# Mutating a nanobody against a Brevibacillus DUF2007 protein

The surface this nanobody covers spans a helix, neighbouring strands and adjoining loops, and mixes hydrophobic side chains with charged ones. It belongs to a DUF2007 domain-containing protein from Brevibacillus, of which the sequence here may be a single domain.

Target sequence: MEKSLYFVVSWADAKQYSDALKKLGIEHIIETPEEIPSLVPGELAFVFPSLPVRIYAKVRTLFSHNGKRY

Starting nanobody (VHH, 121 residues): EVQLVESGGGLVQPGGSLTLSCAASGSVFNIYAMAWYRQAPGKKRELVAGITNKGSAEYMDSVKGRFTISRDNAKNSVYLQMNSLRAEDTAVYYCTALQISSSGTSLSAYWGQGTLVTVSS

Backbone model:
């Protein structure tokens, strides 16, 4: 999977986002500070490929922001 | 599935010490990253300290030098040694376990019920 953008969440919220993305059928991977050095311990990143406009809109709504370029 | 039980909370005076314990049961403990979170009244839950399954530890800035996270894989336990306690450390402390699959496509996360720490004179 190419890596285009990511959304940072805390461990506290990670499962709800993972479950929501799986329910929506949206492809993603989860990365840690080991992969993304700007993260601190206790943060995770939900990483996405380039998304069609309709899918990106759903992801933006779920996370309530635009995300960061990978 | 993992069940987590915290213990060791209580009332302590400023400058005092407490050791929190978290006992894990169920699945294999040594594959999980472990962390302590806390939630003070009227505040959002925040990370206090985390420790990877390989033993690497990280801390929030306000607790560095005062708190120490450790794990004992033989006892399926994680600990938080809290020294030089301050009133702002008053919170419910939660133990959590996290595992991300090697592919990064799934995660498992578990939380304990919490143990109350009150720092008051």
């Amino acid at each position: 999977m190419e890596k285009s953008l990511y959304f940072v969440v805390s461990w506290a919220d990670a499962k709800q986002y993972s479950d929501a993305l799986k329910k929506l059928g949206i492809e993603h991977i989860i990365e840690t500070p080991e992969e993304i050095p700007s993260l601190v311990p206790g943060e995770l990143a939900f990483v996405f490929p380039s998304l069609p406009v309709r899918i990106y809109a759903k992801v933006r709504t779920l996370f309530s922001h635009n995300g960061k370029r990978y | 599935e993992v069940q987590l039980v915290e213990s060791g909370g209580g009332l302590v005076q400023p400058g005092g010490s407490l050791t929190l314990s978290c006992a894990a049961s169920g699945s294999v403990f040594n594959i999980y990253a472990m962390a302590w979170y806390r939630q003070a009244p009227g505040k959002k839950r925040e990370l206090v300290a985390g420790i990877t399954n390989k033993g690497s530890a990280e801390y929030m800035d306000s607790v560095k030098g005062r708190f120490t996270i450790s794990r004992d894989n033989a006892k399926n336990s994680v600990y938080l040694q809290m020294n030089s306690l301050r009133a702002e450390d008053t919170a419910v402390y939660y133990c959590t376990a996290l595992q991300i699959s090697s592919s990064g496509t799934s995660l498992s996360a578990y939380w304990g019920q919490g143990t109350l720490v009150t720092v008051s004179s």

Every structure and binding outcome here comes from computation, not experiment. Numbering runs sequentially along each chain, with no antibody scheme, and residues belong to the binder unless labelled as the target's. Each trial mutates the baseline, the best design so far. This is initially the starting nanobody, which has no reliably modelled position on the target.

## Trial 1: L107F

Q: Does L107F, in CDR3, improve predicted binding?

A: No, it is roughly neutral. The binder cannot be placed reliably with either leucine or phenylalanine, so there are no contacts to compare. The starting design remains the baseline.

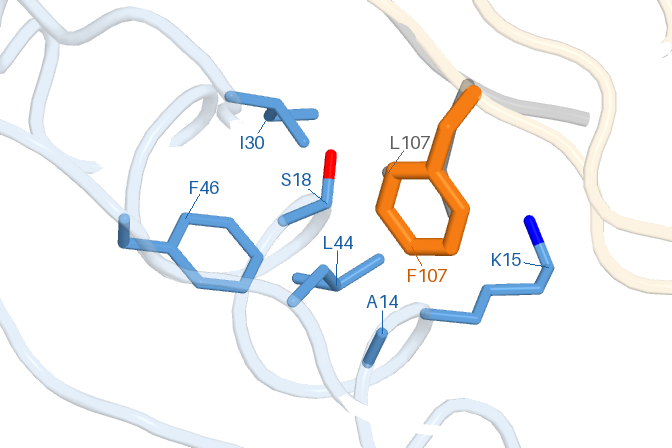
L107F is shown with the old side chain gray, the new one orange, and target residues including A14, K15 and I30 blue. Dashes in these pictures mark polar contacts in a single prediction; the text follows the consensus of the predictions, so the two can differ.

## Trial 2: S108F

Q: For S108F, in CDR3, which way does predicted binding move?

A: Sharply upward, and S108F enters the baseline. The binder now takes a defined position, yet F108 makes no consistent contact with the target, so its contacts do not explain the gain. Replacing a small polar serine with an aromatic ring may act indirectly, by shaping CDR3.

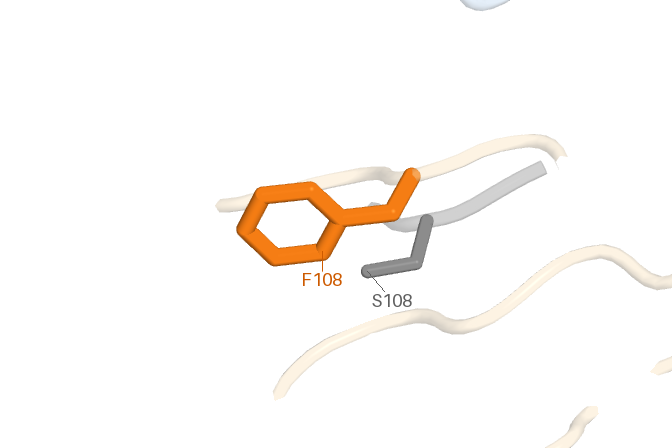
S108F is shown with no target residue near enough to draw.

## Trial 3: L107R

Q: Would you expect L107R, in CDR3, to improve or spoil binding?

A: It is predicted to spoil it badly. In the baseline, L107 rests against target A14 and K15 on the helix and target I30 on a strand. With arginine, no dependable arrangement emerges. A positive charge probably fits poorly in this largely nonpolar spot beside a lysine. Leucine stays.

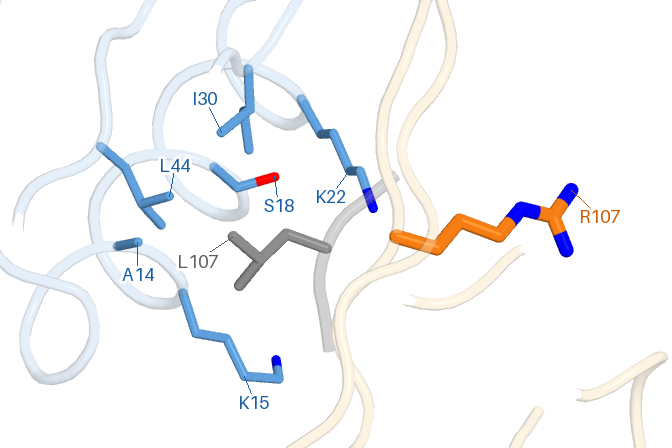
L107R is shown with target A14, K15, S18 and I30.

## Trial 4: K54E

Q: Does K54E, in CDR2, improve computed binding?

A: No, it makes it far worse. K54 lies against target E34 and forms a salt bridge with it, whereas glutamate finds no lasting partner. Reversing the charge removes an attraction and probably adds repulsion from this acidic loop. Lysine is kept.

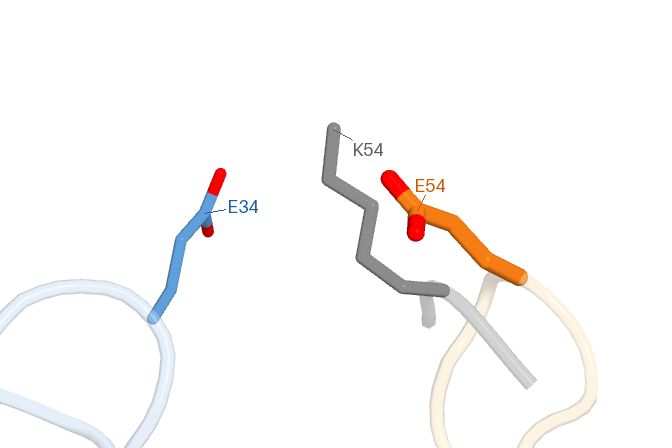
K54E is shown with target E34.

## Trial 5: G50Y

Q: In which direction does G50Y, in CDR2, move modelled binding?

A: Steeply downward, so glycine stays. G50 only grazes target W11. Tyrosine reaches target P41, and binder Y37, T96 and W111 gain contacts on the helix, but binder Y32 loses target W11, T32 and L44. The added bulk seems to disrupt packing that the new contacts cannot replace.

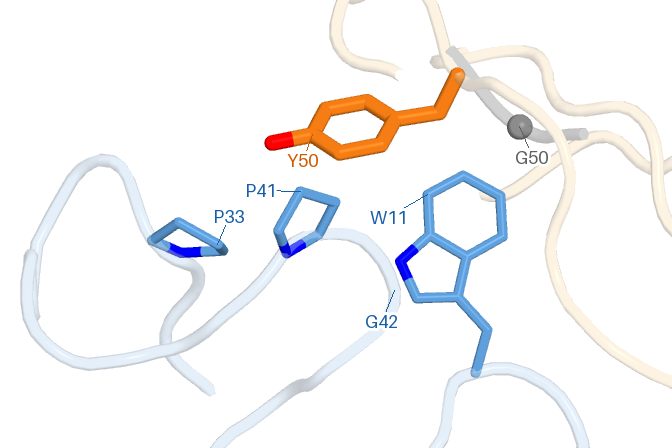
G50Y is shown with target W11, P33, P41 and G42.

## Trial 6: L107I

Q: Is L107I, in CDR3, likely to help or harm binding?

A: It harms predicted binding and is dropped. Isoleucine keeps leucine's contacts with target A14, K15 and I30 and adds target S18, so lost partners do not explain the result. Branching next to the backbone may suit the site or the loop less well.

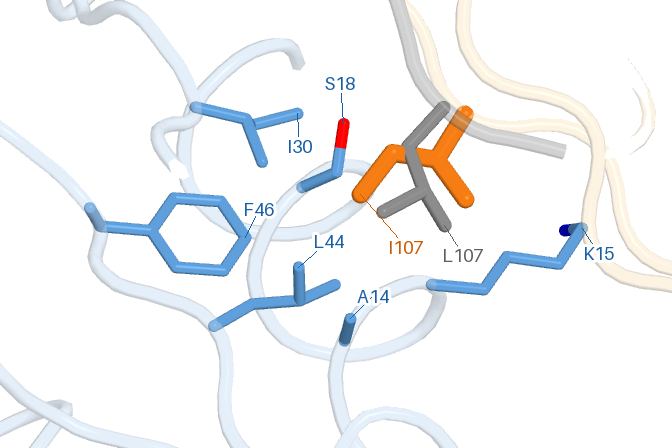
L107I is shown with target A14, K15, S18 and I30.

## Trial 7: A109Q

Q: Does A109Q, in CDR3, strengthen predicted binding?

A: No, it weakens it. Alanine sits against target K15, while glutamine merely brushes target K22. The binder moves: Y37 and L47 gain contacts on the helix, and Y32 leaves target W11, T32 and L44. A polar amide may be a poor partner for the hydrocarbon stem of target K15. The baseline stands.

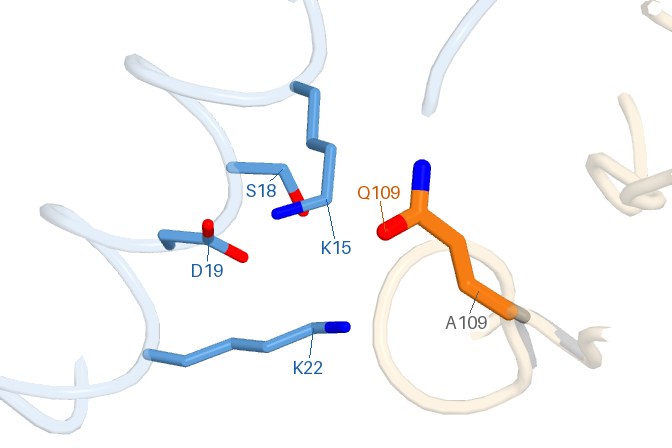
A109Q is shown with target K15 and K22, the old binder superimposed on the new pose.

## Trial 8: G50A

Q: For G50A, in CDR2, what is the direction of any predicted change in binding?

A: Downward, by a lot. Alanine packs against target W11, which glycine hardly reaches, so the contacts alone do not account for the loss. Since both a methyl group and a tyrosine ring are costly, this position probably needs to leave room for the tryptophan. Glycine remains.

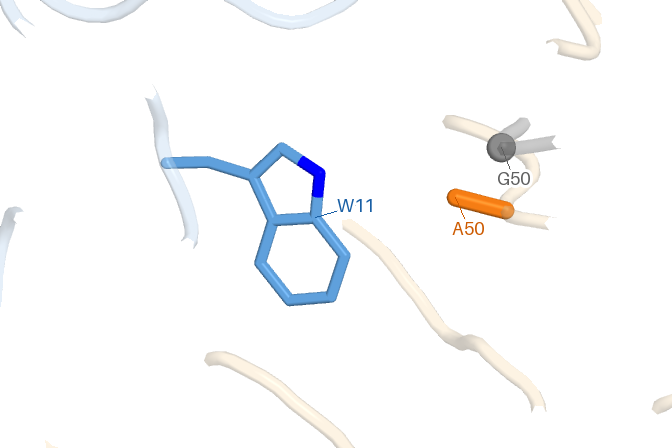
G50A is shown with target W11.

## Trial 9: Y32T

Q: Does Y32T, in CDR1, tend to improve or spoil modelled binding?

A: It spoils it severely. The tyrosine lies against target W11, T32 and L44, whereas threonine holds no stable contact. The salt bridge from binder K54 to target E34 also disappears, suggesting that the ring helps position neighbouring parts of the interface. Tyrosine stays.

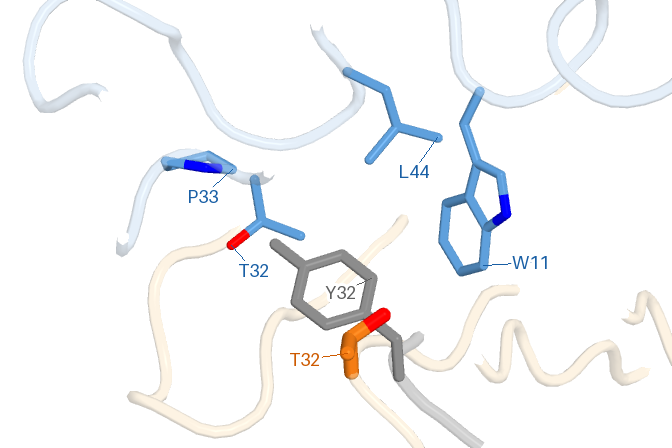
Y32T is shown with target W11, T32, P33 and L44.

## Trial 10: Y32A

Q: Does Y32A improve predicted binding?

A: No, it makes it much worse and is discarded. Without the CDR1 ring that meets target W11, T32 and L44, the binder has no well-defined placement. A methyl group is presumably too small to span those residues.

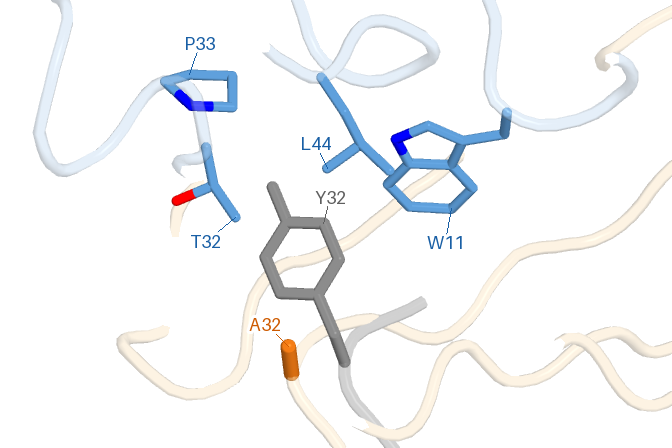
Y32A is shown with target W11, T32, P33 and L44.

## Trial 11: Y32W

Q: For Y32W, which way does computed binding go?

A: Downward, though less than with threonine or alanine. Tryptophan preserves the contacts with target W11, T32 and L44 and adds target G42. Binder S56 also reaches target P41, and binder E58 gains packing and a hydrogen bond with target W11. These additions leave the decline unexplained, though the larger ring may fit less comfortably. Tyrosine is retained.

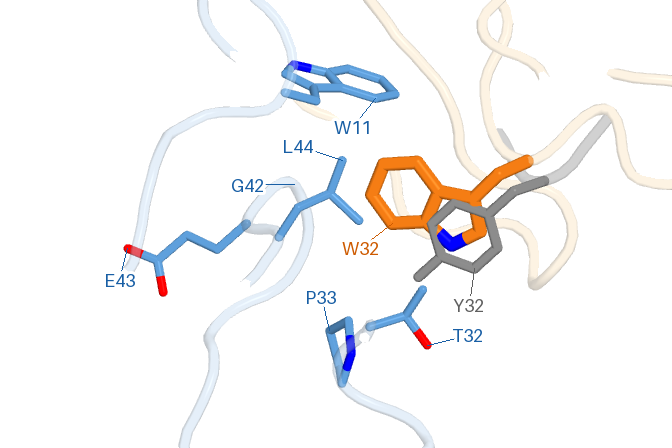
Y32W is shown with target W11, T32, G42 and L44.

## Trial 12: T105Y

Q: Would you expect T105Y, in CDR3, to help or hurt binding?

A: It is predicted to hurt it greatly. The backbone of T105 hydrogen-bonds to target K22, and tyrosine trades that bond for packing against target H28. A side chain can influence where its backbone lies, so the ring may draw the loop out of position. Threonine stays.

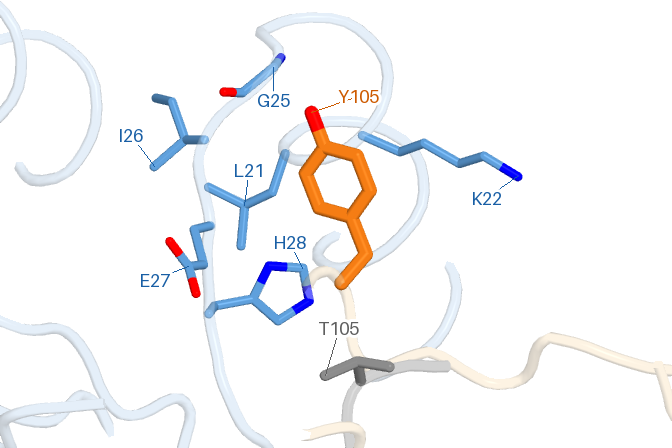
T105Y is shown with target K22, E27 and H28.

## Trial 13: Y32R

Q: Does Y32R, in CDR1, improve modelled binding?

A: No, it makes it far worse. Arginine exchanges tyrosine's contacts with target W11, T32 and L44 for salt bridges to target E34 and E35. Binder Y37, L47 and T52 gain contacts, while A109 loses target K15. Charge pairing apparently cannot stand in for aromatic packing here, and the baseline is unchanged.

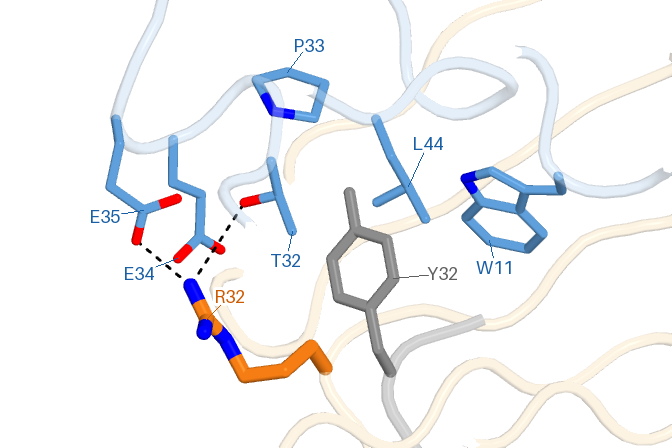
Y32R is shown with target W11, E34, E35 and L44.

## Trial 14: E58D

Q: In which direction does E58D, in CDR2, move predicted binding?

A: Downward. Glutamate rests against target P41, but aspartate makes no persistent contact, although binder S56 picks up that proline. The charge is the same, so the shorter reach is the likely cause. Glutamate is kept.

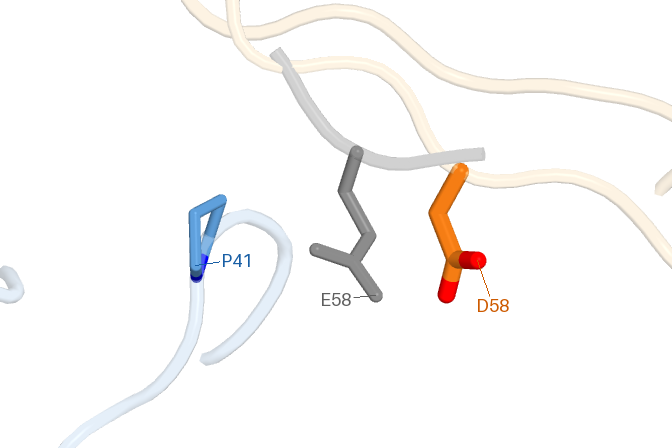
E58D is shown with target P41.

## Trial 15: L107N

Q: Is L107N, in CDR3, expected to improve or spoil binding?

A: It is expected to spoil it. Asparagine gives up leucine's contacts with target A14, K15 and I30, and new contacts from binder Y32, S56 and F108 do not compensate. It is close to leucine in size but polar, which suggests that hydrophobicity matters here alongside shape. Leucine remains.

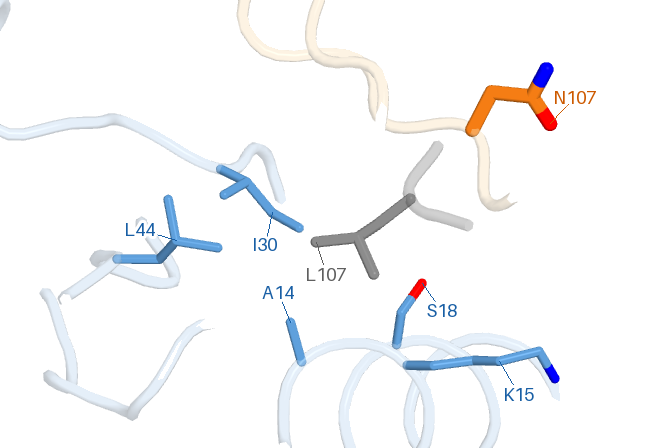
L107N is shown with target A14, K15, S18 and I30.

## Trial 16: E58V

Q: Does E58V, in CDR2, strengthen computed binding?

A: No, it weakens it greatly. Valine meets target W11 and G42 in place of target P41, and the binder repositions. Its L47 and L98 gain contacts, but Y32 loses target W11, T32 and L44. As with aspartate, a shorter side chain seems unable to fill glutamate's role. The baseline holds.

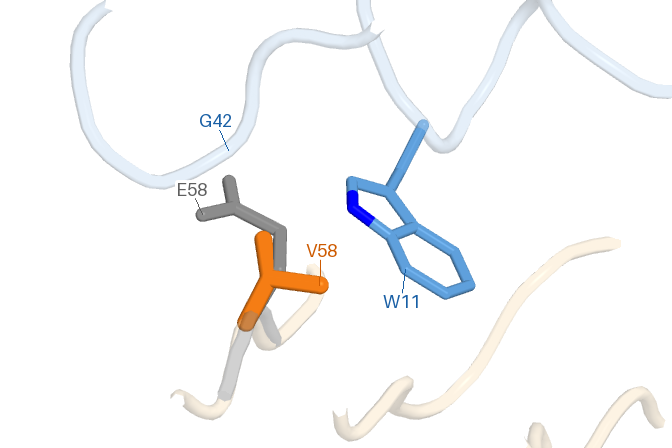
E58V is shown with target W11 and G42, the old binder overlaid on the new pose.

## Trial 17: A109L

Q: For A109L, in CDR3, which way does predicted binding move?

A: Upward, and A109L joins S108F in the baseline. Leucine keeps alanine's contact with target K15, and binder E58 gains packing against target W11. A larger nonpolar side chain probably covers the lysine's hydrocarbon stem better. Glutamine's decline suggests that size alone is not enough.

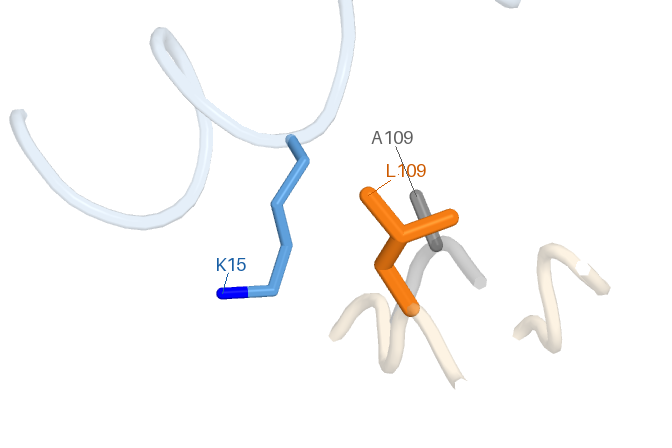
A109L is shown with target K15.

## Trial 18: S106R

Q: Would you expect S106R, in CDR3, to improve or spoil binding?

A: It spoils predicted binding, so serine stays. S106 hydrogen-bonds to target K22, whereas arginine finds no regular partner. The binder settles differently, with Y37 engaging target W11 and A12, while Y32 loses target W11 and T32 and its hydrogen bond to the backbone of target G42. A long positive side chain may be unwelcome beside the lysine.

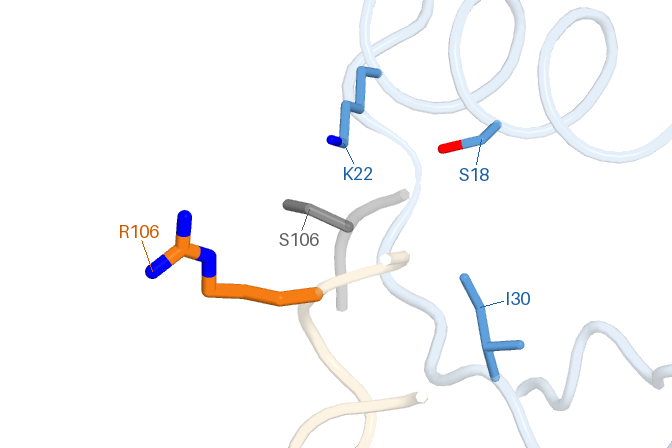
S106R is shown with target S18, K22 and I30.

## The design carrying S108F and A109L

The overall best design has these two mutations. It is predicted to bind far better than the start, with a confidently modelled interface.

Final sequence: EVQLVESGGGLVQPGGSLTLSCAASGSVFNIYAMAWYRQAPGKKRELVAGITNKGSAEYMDSVKGRFTISRDNAKNSVYLQMNSLRAEDTAVYYCTALQISSSGTSLFLYWGQGTLVTVSS

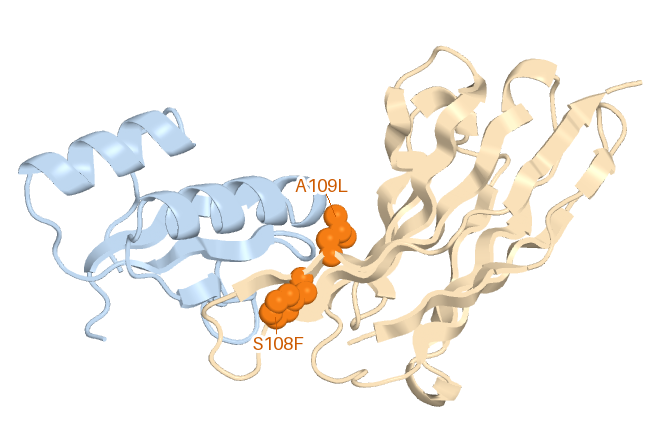
The whole complex is shown with the target pale blue, the binder pale orange, and the S108F and A109L side chains as orange spheres.

## What this target wants from a binder

The predictions favor packing around target W11, supplied by binder Y32, A33, A35, L47, E58 and L98, with glycine at 50 apparently leaving room. Tyrosine is the best residue tried at 32, where it also meets target T32 and L44 and hydrogen-bonds to the backbone of target G42. In CDR2, they favor a positive charge at 54 for target E34, and glutamate's length at 58.

Along the helix, they favor leucine at 107, against target A14, K15, S18 and the adjacent strand's I30, and leucine at 109, against target K15. The preceding small residues supply hydrogen bonds: G104 pairs backbone to backbone with target I30, the T105 backbone meets target K22 and H28, and S106 meets target K22. Phenylalanine is favored at 108 despite lacking a steady target contact.

The predictions argue against adding a side chain at 50, reversing the charge at 54, placing tyrosine at 105 or arginine at 106, and making 107 or 109 polar. They also discourage trading away the packing of binder Y32, since every variant that loses it fares worse, whatever contacts it gains elsewhere.